# A nanobody against Caenorhabditis elegans profilin-1

An arginine next to a proline, in a surface loop of Caenorhabditis elegans profilin-1, was the landmark of the site considered here. Such a pair offers a positive charge beside a small nonpolar ring. All structures and binding outcomes below were computed predictions, and none was measured in an experiment.

Target sequence: MSGWNAYIDTMTAAAPSIKRCAIVGAADGSVWARTEADNVFKASEEELKTFVALFNDVTQVPAKGADIEGVHYVVPRTEESLIFGKKENTGFFAVKTKSAVLIAVYEGPNEVAAQVRKAVESMQTYLNNAGY

Starting nanobody: QVQLQESGGGLVQPGGSLRLSCAASGFTFSDYYMYWVRQAPEKGLEWVSTISSSGSTIYYKDSVKGRFTVSRDNAKNTLYLQMNSLKPEDAAQYYCATDAPSGEPDSLYFDYRGQGTQVTVSS

Predicted starting complex, target first:
Amino acid sequence: MSGWNAYIDTMTAAAPSIKRCAIVGAADGSVWARTEADNVFKASEEELKTFVALFNDVTQVPAKGADIEGVHYVVPRTEESLIFGKKENTGFFAVKTKSAVLIAVYEGPNEVAAQVRKAVESMQTYLNNAGY
Amino acid sequence: QVQLQESGGGLVQPGGSLRLSCAASGFTFSDYYMYWVRQAPEKGLEWVSTISSSGSTIYYKDSVKGRFTVSRDNAKNTLYLQMNSLKPEDAAQYYCATDAPSGEPDSLYFDYRGQGTQVTVSS
Repeated sequence: MSGWNAYIDTMTAAAPSIKRCAIVGAADGSVWARTEADNVFKASEEELKTFVALFNDVTQVPAKGADIEGVHYVVPRTEESLIFGKKENTGFFAVKTKSAVLIAVYEGPNEVAAQVRKAVESMQTYLNNAGY
Repeated sequence: QVQLQESGGGLVQPGGSLRLSCAASGFTFSDYYMYWVRQAPEKGLEWVSTISSSGSTIYYKDSVKGRFTVSRDNAKNTLYLQMNSLKPEDAAQYYCATDAPSGEPDSLYFDYRGQGTQVTVSS
């Protein structure tokens, strides 16, 4: 198990409603770690490259939405280092660190979304403090 | 306690206009982002527009861009949605929502409090 896989395990344990998640390079979308096996995070290299580039100007994202795993999400709000996407009873949170983007795809009601956001933001803070 | 009350809906013909209002109380309105969302019988809850706390940053769903204008009056604790060139697909119950009541956003979910206001578009 790579050291990056431990961060995947930490996020999924903190918010069990996370169905799939990944840590990808902020510059190019390269996959550093992801959920595997029955919960494989399935996004192409080209999709991830496009997705991480959204953080270059998050103010442009709400007008068009965002695609991940071939699914189109409405993006009702962004913050400097956070993109929130929503589709029906599912959603994602993506946060940027100094060198990575953390992506968590979840299912469930508002309480679940709040738990997922807190899990990814806690990891964002940890990785930033560690220099990543 | 956060309270939001929508008004201004009604029956209009295609191409018509309506102006919705959302009166807010129970929180410091000028500190929070505000949202318009809508719900039609065949669809779930659909995001329409976002406006930042100062009103300086505004986002629209692509299908309403150019026809709808969101604005806010922080002195009156009121959010507005000017809807022009209305289409049958715009017919829905319209709600306003906010990130309140916490002092920090811990969720970006739409959180509507009122009963909404009905917009009906018929020929």

Residues are numbered sequentially along each chain, not by an antibody scheme. Every replacement lay in CDR3, the binder's third antigen-binding loop.

## Binder positions 107 to 109

Trial 1 made the replacements S107A and L108Y in the starting design. What they did to predicted binding was strengthen it, and both were kept. One removed a hydroxyl and the other added an aromatic ring, but neither design could be placed reliably on the target, so contacts offered no explanation.

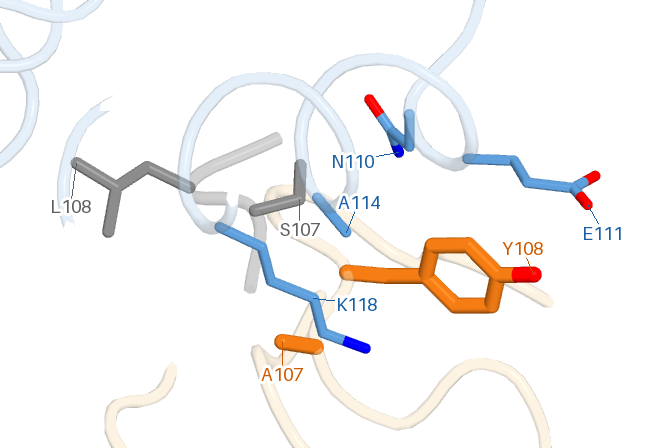
S107A and L108Y near target Asn110, Glu111, Ala114 and Lys118, with the old binder overlaid on the new pose, old side chains gray, new ones orange and target residues blue. In every panel, a dashed line is a polar contact in that particular model; the description keeps to bonds found in a majority of the models.

Trial 2 introduced A107W and Y109R. With these in place, predicted binding fell. The binder's position remained uncertain, leaving the roles of the bulky indole and the new charge unknown.

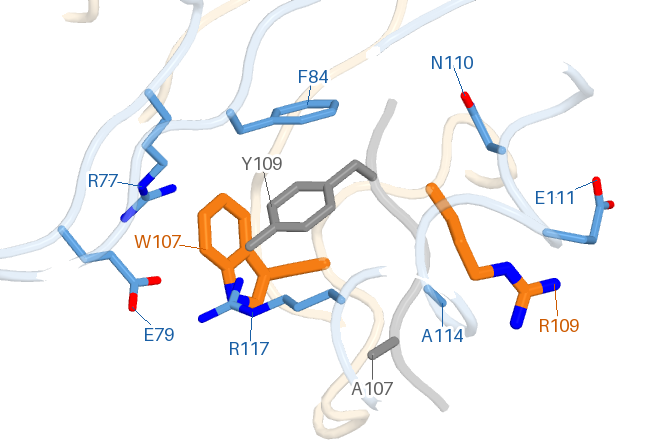
A107W and Y109R, with target residues including Arg77, Phe84 and Asn110.

Trial 3 made Y109R alone. Computationally, this binder compared unfavorably with the best design so far. Exchanging the ring for a positive charge was costly in this background, though no dependable pose showed why.

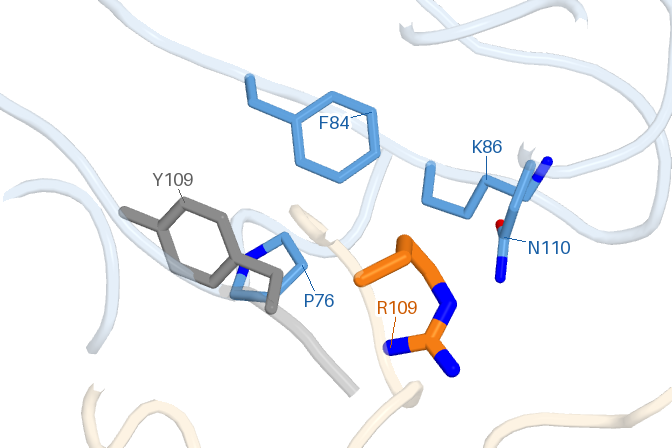
Y109R, with target Pro76, Phe84, Lys86 and Asn110.

## CDR3 and the surface around target Pro76

Trial 4 combined A100Y, A107L and Y109R, which were predicted to improve binding greatly. All three were carried forward, and the binder now had a defined pose. Its Leu107 rested against target Pro76, a natural pairing of nonpolar surfaces. Its Arg109 only grazed target Asn89 and Pro109, and its Tyr100 had no consistent partner. The leucine was a plausible source of the gain, but its effect was not isolated.

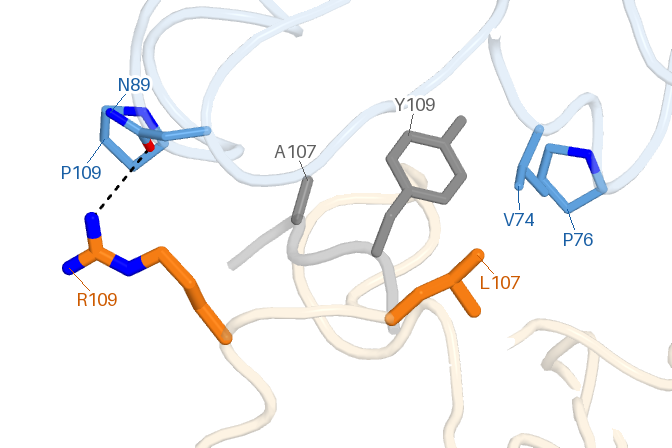
A107L and Y109R, with target Val74, Pro76, Asn89 and Pro109.

Trial 5 made Y100R, L107S and R109Y, after which the binder was expected to bind far more loosely. In a shifted pose, its Arg100 formed a salt bridge with target Glu111, its Tyr109 lay against target Phe84, Asn110 and Ala113, and its Ser107 merely brushed target Arg117. The leucine contact was gone, binder Gly103 lost its backbone hydrogen bond to target Arg77, and binder Glu104 left target Phe93. The new contacts apparently could not repay these losses.

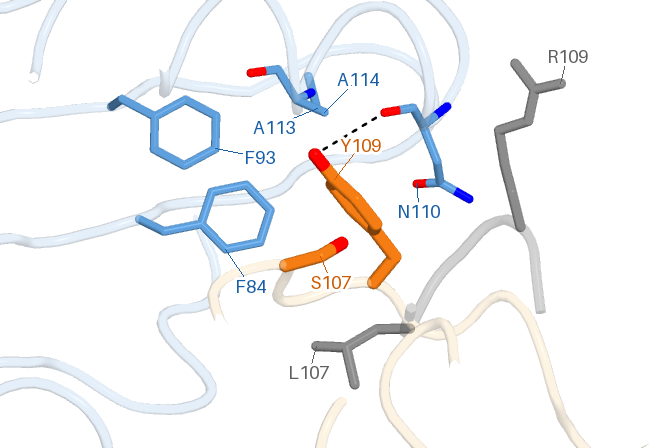
L107S and R109Y, with target residues including Phe84, Asn110 and Ala113.

Trial 6 brought in Y100T, E104Y and F110V. Their effect on modelled binding was to weaken it. Binder Glu104 had formed salt bridges with target Lys86 and Arg117. The tyrosine still met target Phe93 and hydrogen-bonded to Arg117, but could not pair with either charge, which may have mattered. Binder Tyr35 also lost its hydrogen bond to target Arg77, while binder positions 100 and 110 had no lasting contact before or after.

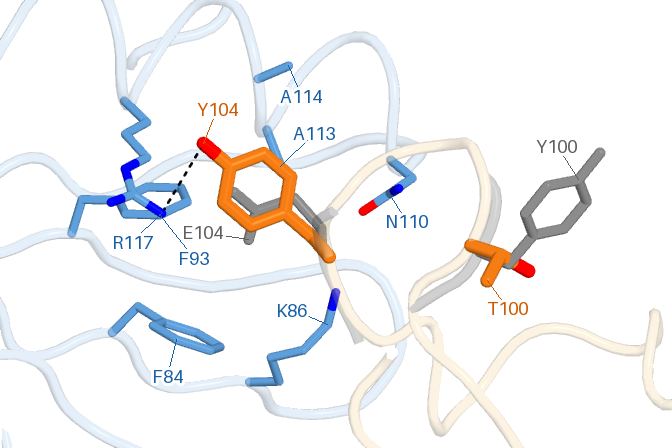
E104Y and Y100T, with target residues including Lys86, Phe93 and Arg117.

Trial 7 made F110V alone. With it in place, predicted binding stayed about level, and the trial 4 design was retained. Neither side chain engaged the target steadily, which suggested that the preceding loss came from the other replacements.

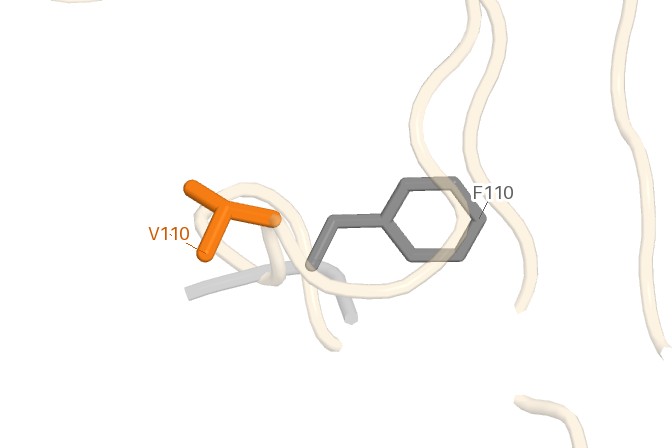
F110V, with no target residue near enough to draw.

Trial 8 combined Y100A, L107S and R109W. This binder was computed to bind far less favorably than the best design so far. Its Trp109 covered target Val74, Pro76 and Lys86, while its Ser107 scarcely reached target Asn110 and its Ala100 found no partner. The pose shifted, and binder Gly103 and Glu104 lost the same contacts as in trial 5. Both trials removed Leu107, hinting that it held the loop in register, although both also changed positions 100 and 109.

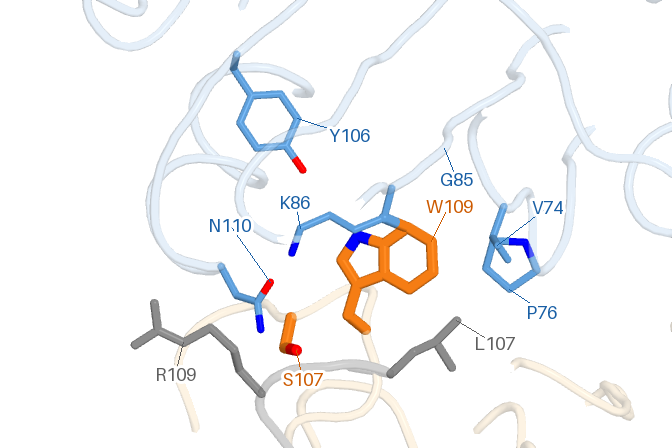
L107S and R109W, with target residues including Val74, Pro76, Lys86 and Asn110.

## CDR3 and the target helix at Asn110

Trial 9 applied Y100T and S102E to the trial 4 design. The pair was predicted to improve binding and was carried forward. Binder Thr100 settled against target Asn110, where tyrosine had made no steady contact. Binder Ser102 had only skimmed that asparagine, whereas the longer glutamate leaned on target Ala114. The asparagine also gained a hydrogen bond from binder Asp106 and lost backbone hydrogen bonds with binder Glu104 and Pro105. A closer fit to the helix could explain the gain, though neither replacement was tested alone.

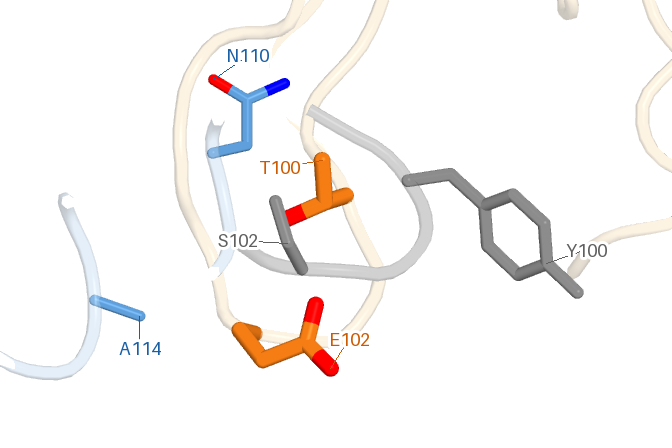
Y100T and S102E, with target Asn110 and Ala114.

Trial 10 made T100Y and F110V, after which the binder was predicted to bind more loosely. Its Tyr100 did not keep the threonine's contact with target Asn110, its Asp106 lost the hydrogen bond there, and its Glu102 left target Ala114 and lay near the like charge of target Glu111. Since F110V had been neutral and again made no steady contact, the bulky tyrosine was the likelier cause.

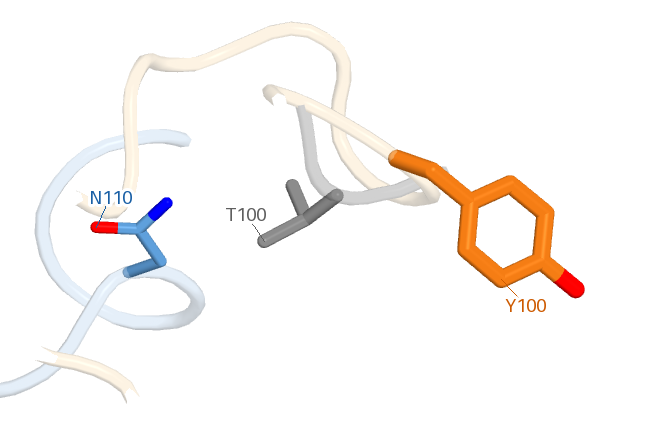
T100Y, with target Asn110.

Trial 11 introduced D106R and Y108R. What these did to predicted binding was weaken it severely. Binder Asp106 had hydrogen-bonded to target Asn110, and binder Tyr108 had rested on target Glu88. The nanobody now adopted a different pose, with its Arg106 against target Trp32 and its Arg108 just reaching the target's amino terminus. Added positive charge may have been ill suited to a site already bearing lysines and arginines.

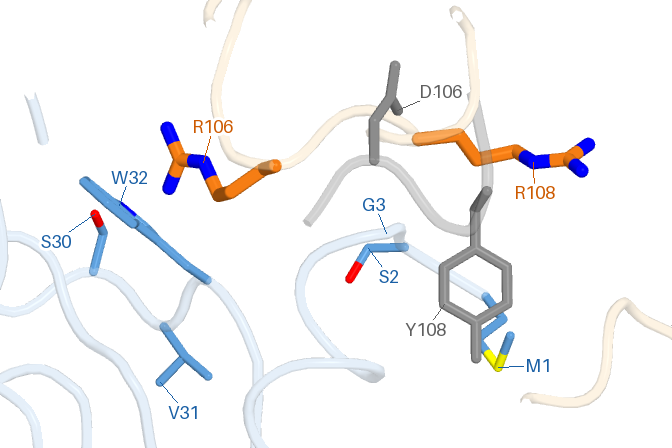
D106R and Y108R, with target residues including Met1, Ser2, Gly3 and Trp32.

Trial 12 combined T100A, E102S and F110A. With these in place, computed binding fell sharply. The binder's shorter Ala100 and Ser102 made only glancing contact with the helix, and its Glu104 lost its packing against target Ala113 and Ala114. A poorer fit there was a reasonable inference, although binder Ala110, still without a target partner, might also have altered the loop's support.

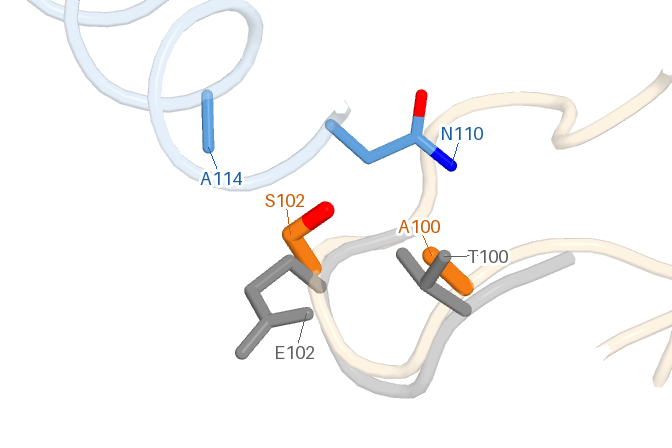
T100A and E102S, with target Asn110 and Ala114.

## Binder position 110

Trial 13 made F110V in the trial 9 design. Computationally, this binder bound comparably to the best design so far, and it was not adopted. Neither residue held a target contact, and the result strengthened the case against Tyr100 in trial 10.

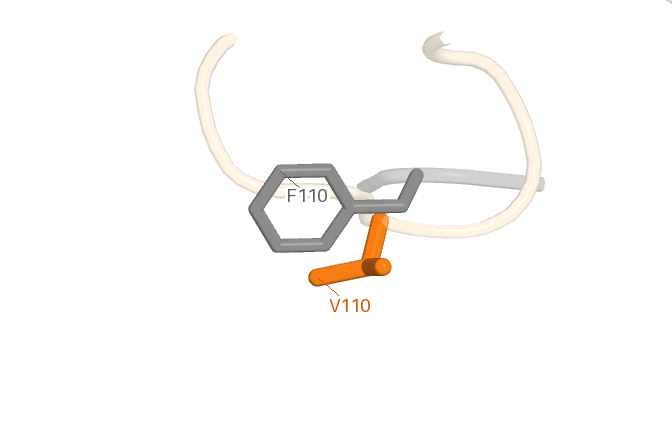
F110V, with no target residue within drawing range.

Trial 14 made F110T, which was predicted to make no real difference to binding and was not kept. The polar threonine, like phenylalanine, had no steady partner. A salt bridge appeared between binder Asp62 and target Lys64, as did a hydrogen bond from binder Tyr108 to the backbone of target Glu88, without evident benefit.

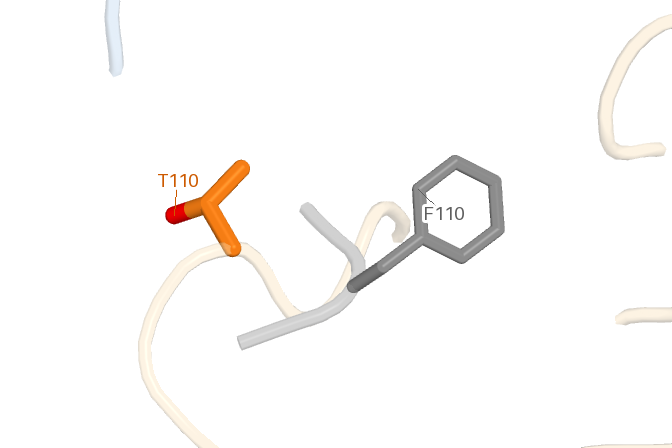
F110T, with no target residue close enough to show.

## The whole interface

The best design overall came from trial 9. It differed from the start by A100T, S102E, S107L, L108Y and Y109R, and was predicted to bind far better, with a confidently modelled interface.

Final nanobody: QVQLQESGGGLVQPGGSLRLSCAASGFTFSDYYMYWVRQAPEKGLEWVSTISSSGSTIYYKDSVKGRFTVSRDNAKNTLYLQMNSLKPEDAAQYYCATDTPEGEPDLYRFDYRGQGTQVTVSS

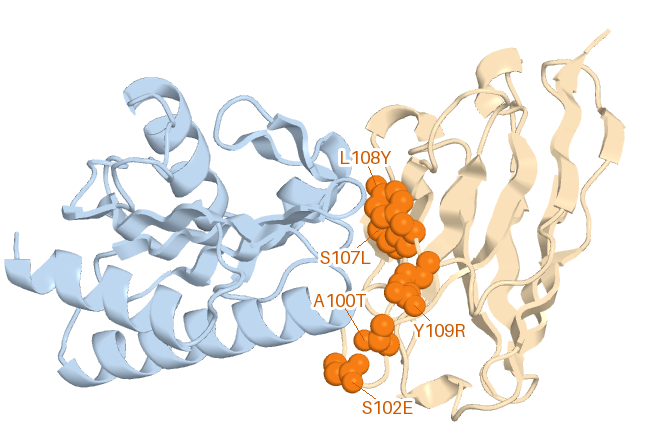
The final complex, with the target pale blue, the binder pale orange and side chains that differ from the start as orange spheres.

The predictions favored a binder that enclosed target Pro76 and Arg77. Binder Tyr35, Trp47, Thr50, Pro105 and Leu107 surrounded the proline. The arginine received a salt bridge from binder Asp99, aromatic packing from Tyr33 and Tyr59, and hydrogen bonds from Tyr35 and the Gly103 backbone.

Within CDR3, the favored set was a compact threonine at 100, long glutamates at 102 and 104, a hydrogen-bonding aspartate at 106, a nonpolar leucine at 107 and an aromatic tyrosine at 108, mostly on the evidence of combined replacements. Arg109 was favored only alongside Leu107, and binder position 110 tolerated valine or threonine. The predictions disfavored combinations that put serine in place of Leu107, shortened the side chains facing the helix, removed the charge at 104 or put arginines at 106 and 108, even when new contacts formed in exchange.